Q: What is the target?

A: It is a symmetrical bis(5'-nucleosyl)-tetraphosphatase from Spirochaetales, possibly just one domain of it. The site is a mostly helical surface mixing hydrophobic and charged residues.

Q: The binder is a nanobody, numbered sequentially along its chain.

Target: MFSKTSFTVLERDVRSLMSERRFLHSLGTAQTCVSLCERYHENVEVDDCYRCGLLHDIAREWPDAKLQEYAREHQLSLESEEKLIPMLLHGPVAADMLAYKGYDSALCTAVRYHTLGSPYMGRLGLILFIADFIEPGRTHLSGGQRESLLEKRSLEEVCCGLLSLQDSYFESKGKRPAFSSLSLRKFIEEGGRL

Starting nanobody: QVQLVESGGGLVQAGGSLRLSCAASGFRLRLGFTHWYRQAPGKEREWVAAISGIYGSIHYADSVKGRFTISRDNAKNTVYLQMNSLKPEDTAVYYCNVFKINRRVKAYTYWGQGTQVTVSS

This is the structural model for those sequences.
């Protein structure tokens, strides 16, 4: 199914796993990962930036029951929110599938934590987390918001700005940010490097 | 500064053809990813086709696959959309969209002003 030798073949394989809308998002995320890597001069392979963006949502449109069954059968290690909200399982499930296909740990870890973020997600995970939020198909962001985030001098600063936007959204809905998202913000604010 | 200019729109009978152009300045299209979108009156903007400068891949929306062909001429820094077997439901304003992030450009994406395509029955 997944090919590591040709991106044309990989894109066709990913397209077959999801709706047109989800594929367009995945493609936009892949392109945004590459652009962020270039803009911030990240020491990460460009092909891995493209690959993680393209692959991150391969389980996104699975029914809740299917995600839950996979997580149980494969004994996935889950965080508190992931045990309660089945949709959040699509990252952990996708990462496990990719590990079985032989993708390296950095890429799998990036995919694993792309929804909630984590201090442990690595540089590729930082790129993916931001790209998933800002890719050009996202309608929840104004052009001014994207531009403001991208004026930041580092991916860490972009990430904190992104987390602030998420916090405002959750507060408006009477909800709390996930523990891993709060941990990520604290890690960066205290000078941590992913 | 990046500018995109769409052209080639017009009125055409059903079954006819048109070729749209998206000419870029201030940005090399082979270094980015170019999309065509369209928007009919009262409808949401709809993705049509994409061409990647990174890996050369081409993708089409299911509604246009087999009828539309996207291509790029690097020497002219222009992306084309060849539209064959046009139907009245293809009537829309067609927009070119490119995406690139670099140190000297603040905008995340760039949109042209659009070109009107009208297909009469």
């Amino acid at each position: 199914m997944f090919s590591k030798t040709s991106f044309t073949v990989l894109e066709r394989d990913v397209r077959s796993l999801m709706s047109e809308r989800r594929f367009l998002h995945s493609l936009g995320t892949a392109q945004t990962c590459v652009s962020l890597c270039e803009r911030y001069h990240e020491n990460v392979e460009v092909d891995d930036c493209y690959r993680c963006g393209l692959l991150h949502d391969i389980a996104r449109e699975w029914p809740d029951a299917k995600l839950q069954e996979y997580a149980r059968e494969h004994q996935l290690s889950l965080e508190s929110e992931e045990k309660l909200i089945p949709m959040l399982l699509h990252g952990p499930v996708a990462a496990d599938m990719l590990a079985y296909k032989g993708y390296d740990s950095a890429l799998c870890t990036a995919v694993r934590y792309h929804t909630l973020g984590s201090p442990y997600m690595g540089r590729l995970g930082l790129i993916l987390f931001i790209a998933d939020f800002i890719e050009p198909g996202r309608t929840h962001l104004s052009g001014g918001q994207r531009e403001s985030l991208l004026e930041k001098r580092s991916l860490e600063e972009v990430c904190c700005g992104l987390l602030s936007l998420q916090d405002s959204y959750f507060e408006s809905k009477g909800k709390r940010p996930a523990f891993s998202s709060l941990s990520l913000r604290k890690f960066i604010e205290e000078g941590g490097r992913l | 500064q990046v500018q995109l200019v769409e052209s080639g729109g017009g009125l055409v009978q059903a079954g006819g053809s048109l070729r749209l152009s998206c000419a870029a300045s201030g940005f090399r299209l082979r270094l980015g990813f170019t999309h065509w979108y369209r928007q009919a009156p009262g409808k949401e903007r709809e993705w049509v086709a994409a061409i990647s400068g990174i890996y050369g891949s081409i993708h089409y929306a299911d509604s246009v696959k087999g009828r539309f062909t996207i291509s790029r001429d690097n020497a002219k820094n222009t992306v084309y959309l060849q539209m064959n077997s046009l139907k009245p439901e293809d009537t829309a304003v067609y927009y070119c969209n490119v995406f690139k992030i670099n140190r000297r450009v603040k905008a995340y994406t760039y949109w042209g002003q659009g070109t009107q395509v009208t297909v009469s029955s």

Where do the outcomes come from?

A: Structures and binding changes alike come from a computational model, not from measurement.

Q: Trial 1 makes Y55W and V105S in the nanobody. What happens?

A: Tyr55, in CDR2, packs against the target's Phe7 and Tyr50 and hydrogen-bonds to Asp47; Val105, in CDR3, grazes target Arg39. Computed binding goes down, with no reliable pose. Tryptophan may be too bulky here.

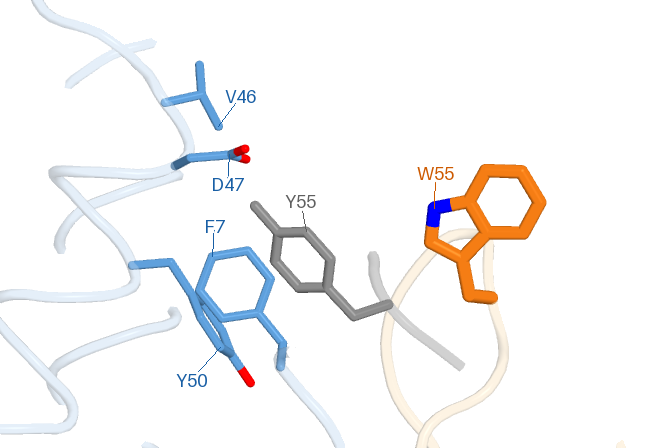
Y55W overlaid on the earlier pose near Phe7, Asp47 and Tyr50, with the old side chain gray, the new orange and target residues blue. In every panel, a dashed line is a polar contact in that particular model; the discussion ignores those that don't recur across predictions.

Q: And F33I with N102D?

A: Phe33, in CDR1, rests on target Leu27 and Gln31, while Asn102, in CDR3, brushes Arg39. Computed binding holds about level, so neither is kept. Ile33 retains both partners, suggesting a ring is unnecessary, and Asp102's backbone hydrogen-bonds to Arg39.

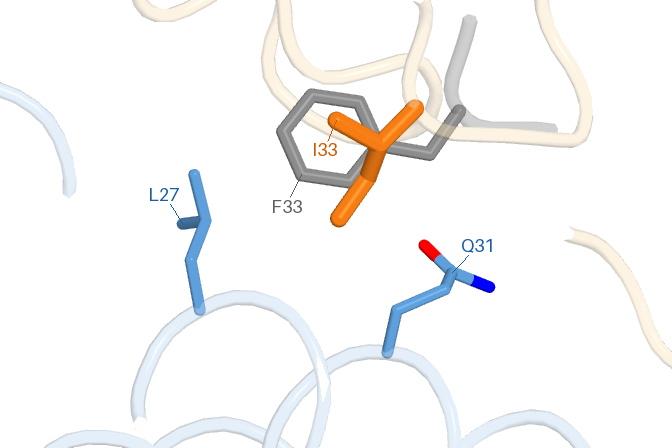
F33I beside target Leu27 and Gln31.

Q: Trial 3 pairs Y55E with T109A.

A: Tyr55 lies by Asp47, and Thr109, in CDR3, touches target Pro136. The variant is less likely to bind, by the model, and its placement is uncertain. Glutamate would lose the ring and could repel Asp47.

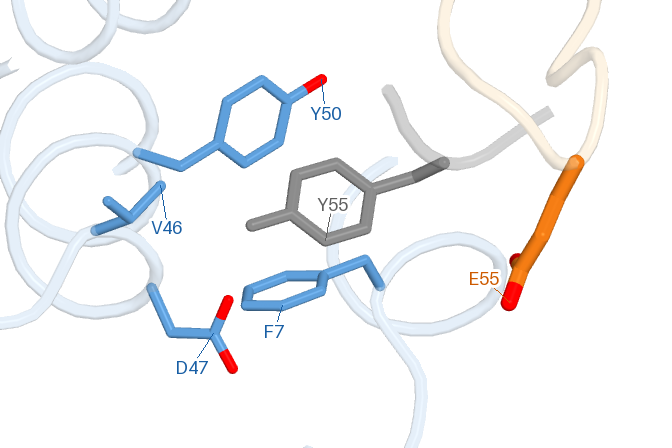
Y55E overlaid on the earlier pose near target Phe7, Asp47 and Tyr50.

Q: What about Y55L with I101L?

A: These replace the ring against Phe7 and Tyr50, and a CDR3 isoleucine against target Ser35 and Arg39. The pair is computed to be unfavorable, with no dependable pose. Leucine stays hydrophobic but cannot hydrogen-bond to Asp47, which may matter.

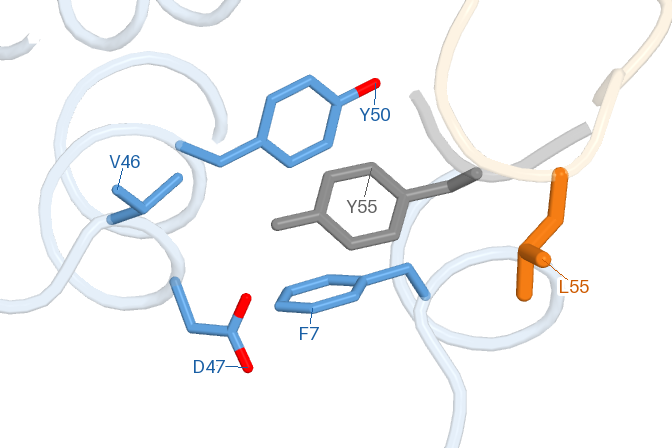
Y55L overlaid on the earlier pose near target Phe7, Asp47 and Tyr50.

Q: Trial 5 makes H59F and Y108H.

A: His59, in CDR2, hydrogen-bonds to target Glu11 and packs on Phe23. Tyr108, in CDR3, bonds to target Ile134's backbone and lies against Pro136, Arg146 and Leu150. Computed binding drops, and no clear pose emerges. Phenylalanine cannot bond to Glu11, and histidine offers less hydrophobic surface; either could be responsible.

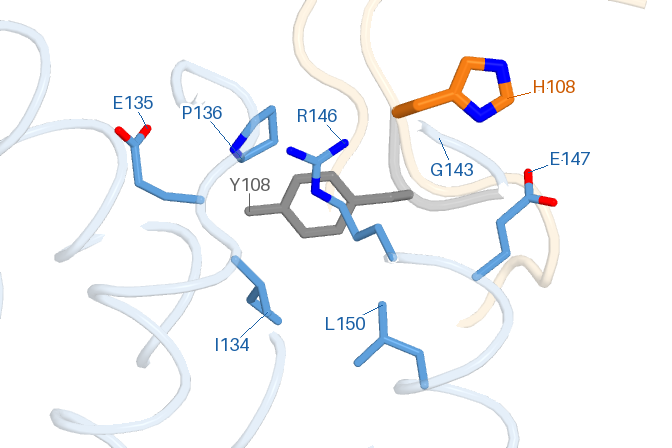
Y108H near target Ile134, Pro136, Arg146 and Leu150.

Q: How do Y55R and R103L fare?

A: Tyr55 bonds to Asp47, and Arg103, in CDR3, to target His41. By the model, binding becomes less likely, without a settled pose. Arginine could pair with Asp47, but probably packs less well against the aromatic neighbors.

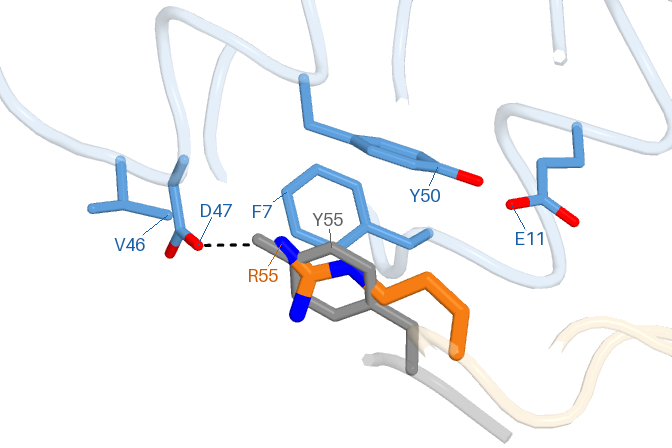
Y55R near target Phe7, Asp47 and Tyr50.

Q: Trial 7 combines I101L and V105G.

A: Ile101 contacts Ser35 and Arg39, which Val105 just reaches. Computed binding goes down, leaving the pose unresolved. Altered branching and a flexible glycine might unsettle CDR3.

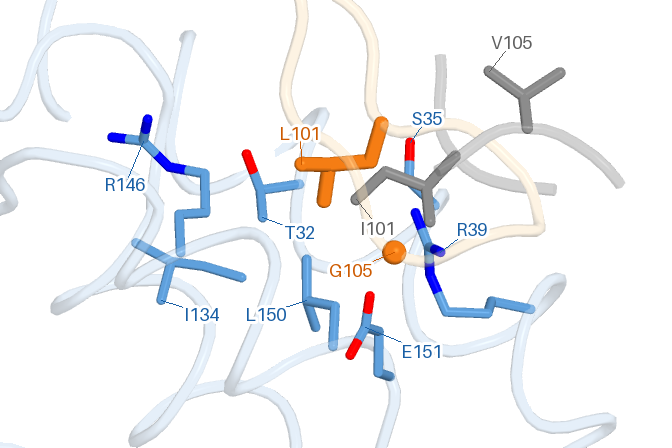
I101L and V105G near target Ser35, Arg39 and Leu150.

Q: And Y55G with F99L?

A: Tyr55 covers Phe7 and Tyr50, and Phe99, in CDR3, covers target Gln31, Thr32 and Ser35. These substitutions are computed to be unfavorable, and the model cannot place the nanobody reliably. Removing both rings probably costs packing.

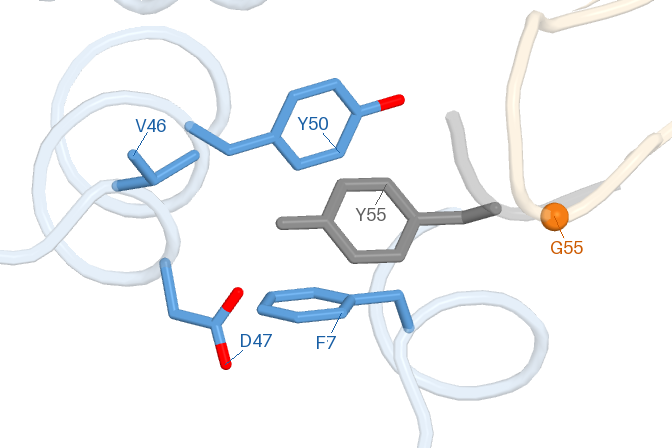
Y55G overlaid on the earlier pose near target Phe7, Asp47 and Tyr50.

Q: Trial 9 makes F99V and R103N.

A: Phe99 sits against the Gln31 helix, and Arg103 against His41. The result is less likely to bind, by the model, with no trustworthy pose. Both replacements may be too short to reach their partners.

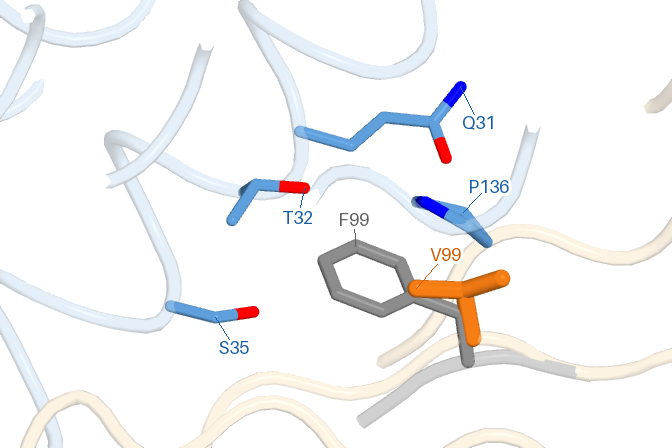
F99V overlaid on the earlier pose near target Gln31, Thr32 and Ser35.

Q: What of F99I with K106R?

A: Phe99 packs on that same helix, while Lys106, in CDR3, forms a salt bridge with target Glu151. Computed binding falls, and the pose is uncertain. Arginine preserves the charge, so the lost ring is the likelier cause.

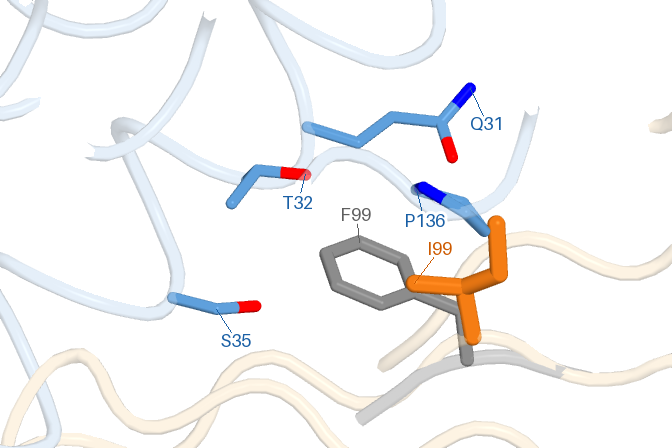
F99I overlaid on the earlier pose near target Gln31, Thr32 and Ser35.

Q: Trial 11 changes neighbors, I54G and Y55N.

A: Ile54 has no steady partner; Tyr55 has Phe7, Asp47 and Tyr50. The change is computed to be unfavorable and yields no firm pose. Asparagine can hydrogen-bond but lacks tyrosine's reach, and glycine may loosen CDR2.

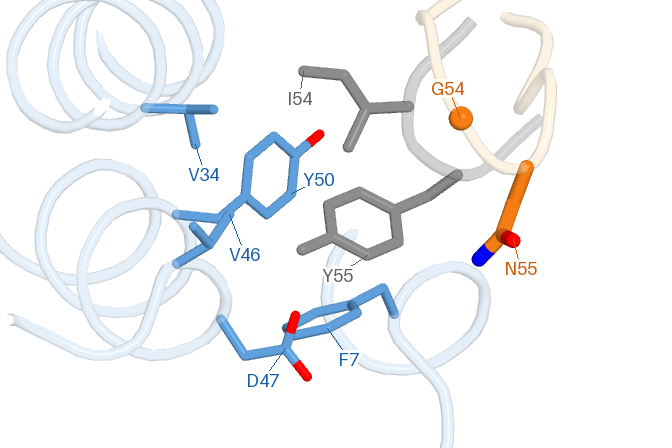
Y55N and I54G overlaid on the earlier pose near target Phe7, Asp47 and Tyr50.

Q: And F33Y with Y55F?

A: Phe33 touches Leu27 and Gln31, and Tyr55 bonds to Asp47. Computed binding goes down, again without a reliable pose. Losing the hydroxyl at 55 could explain it, as could crowding from the added one at 33.

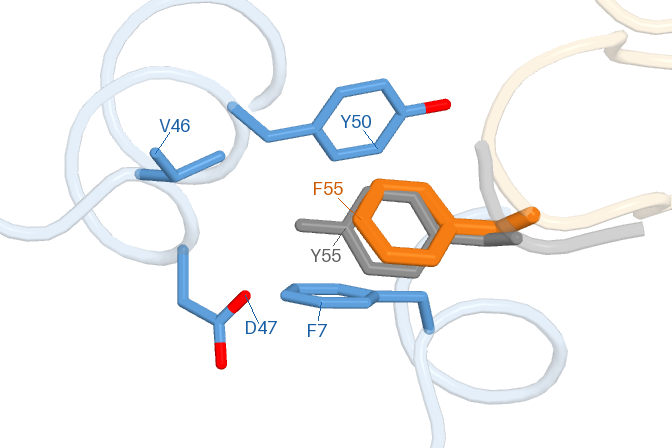
Y55F near target Phe7, Asp47 and Tyr50.

Q: Trial 13 pairs F33I with S52T.

A: Phe33 rests on Leu27 and Gln31; Ser52, in CDR2, has no steady contact. Computed binding goes up sharply, and this becomes the current lead. Ile33 keeps its partners, and Thr52 lightly touches target Glu11, Leu27 and Tyr50. Nanobody Ile101 gains packing on target Leu36 and Leu150. F33I brought no gain alongside N102D, so threonine's extra methyl may help, alone or with Ile33, though its faint contacts hardly explain so large a change.

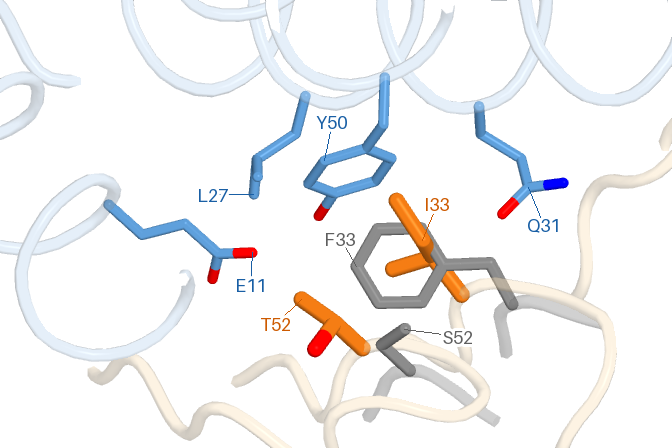
F33I and S52T near target Glu11, Leu27, Gln31 and Tyr50.

Q: What do I33V and Y55L do to the current lead?

A: Ile33 packs on Leu27 and Gln31, and Tyr55 keeps its original partners. The variant is far less likely to bind, by the model, and has no dependable pose. Shrinking both side chains may leave gaps, besides removing the Asp47 bond.

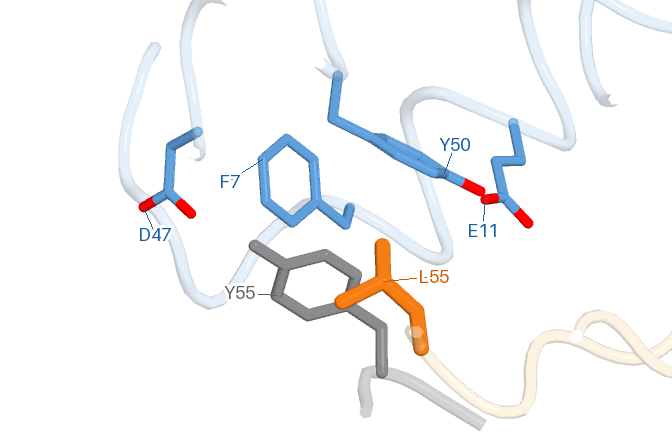
Y55L near target Phe7, Asp47 and Tyr50.

Q: Trial 15 makes S57T and Y108F.

A: In the current lead, CDR2's Ser57 hydrogen-bonds to target Thr8 and Glu11, while Tyr108 bonds to Ile134's backbone and packs on Arg146 and Leu150. The pair is computed to be favorable and is carried forward. Thr57 keeps the Glu11 bond and packs on Phe7, Thr8 and Glu11. Phe108 retains its packing without the hydrogen bond, and Val105 settles against Arg39 and Leu150. Added packing plausibly outweighs the lost bonds, though neither substitution is isolated.

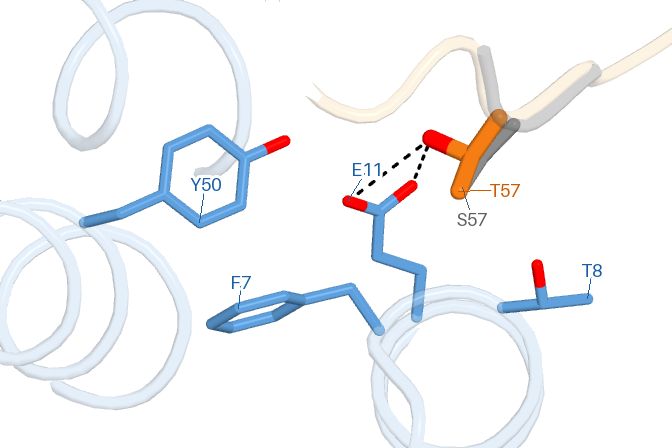
S57T near target Phe7, Thr8 and Glu11.

Q: And Y55G with R103V?

A: Tyr55 still meets Phe7, Asp47 and Tyr50; Arg103 now bonds to Arg39 through its backbone. Computed binding goes down steeply. Gly55 only grazes Thr8 and Val103 only grazes Arg39, while Thr57 and Val105 lose packing. Both loops appear to loosen their hold.

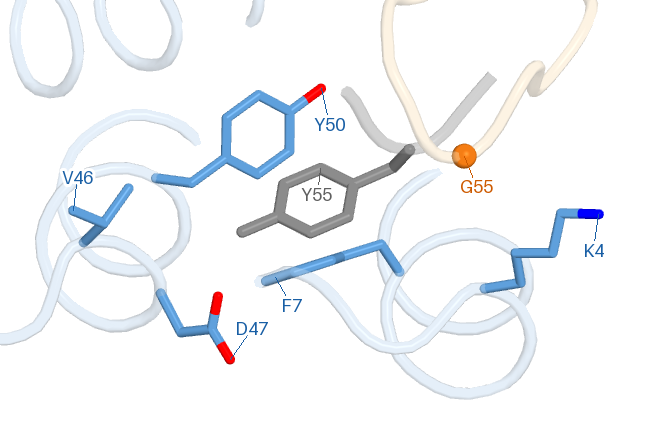
Y55G near target Phe7, Asp47 and Tyr50.

Q: Which design is best overall?

A: The one from trial 15, carrying F33I, S52T, S57T and Y108F. Its computed binding is far above the start's, with a moderately confident interface.

Its sequence: QVQLVESGGGLVQAGGSLRLSCAASGFRLRLGITHWYRQAPGKEREWVAAITGIYGTIHYADSVKGRFTISRDNAKNTVYLQMNSLKPEDTAVYYCNVFKINRRVKAFTYWGQGTQVTVSS

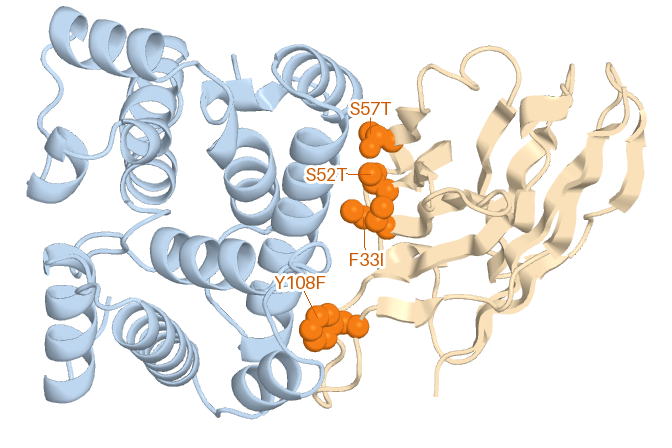
The final complex, with the target pale blue, the nanobody pale orange and changed side chains as orange spheres.

Q: What does this target want from a binder?

A: The predictions favor tyrosine at nanobody position 55, with its ring against target Phe7 and Tyr50 and its hydroxyl toward Asp47. They favor isoleucine at 33 together with threonine at 52, and hydrogen-bonding Thr57 and His59 facing target Glu11. In CDR3, hydrophobic Phe99, Ile101, Val105 and Phe108 cover the surface from target Gln31 to Leu150. From the framework, Trp47 packs on target Glu20 and Leu24, and Asp62 pairs with Arg15.

They disfavor replacing Tyr55, putting aliphatic residues at 99, leucine at 101, or shortening Arg103. Every trial changed two positions, so these preferences remain inferences.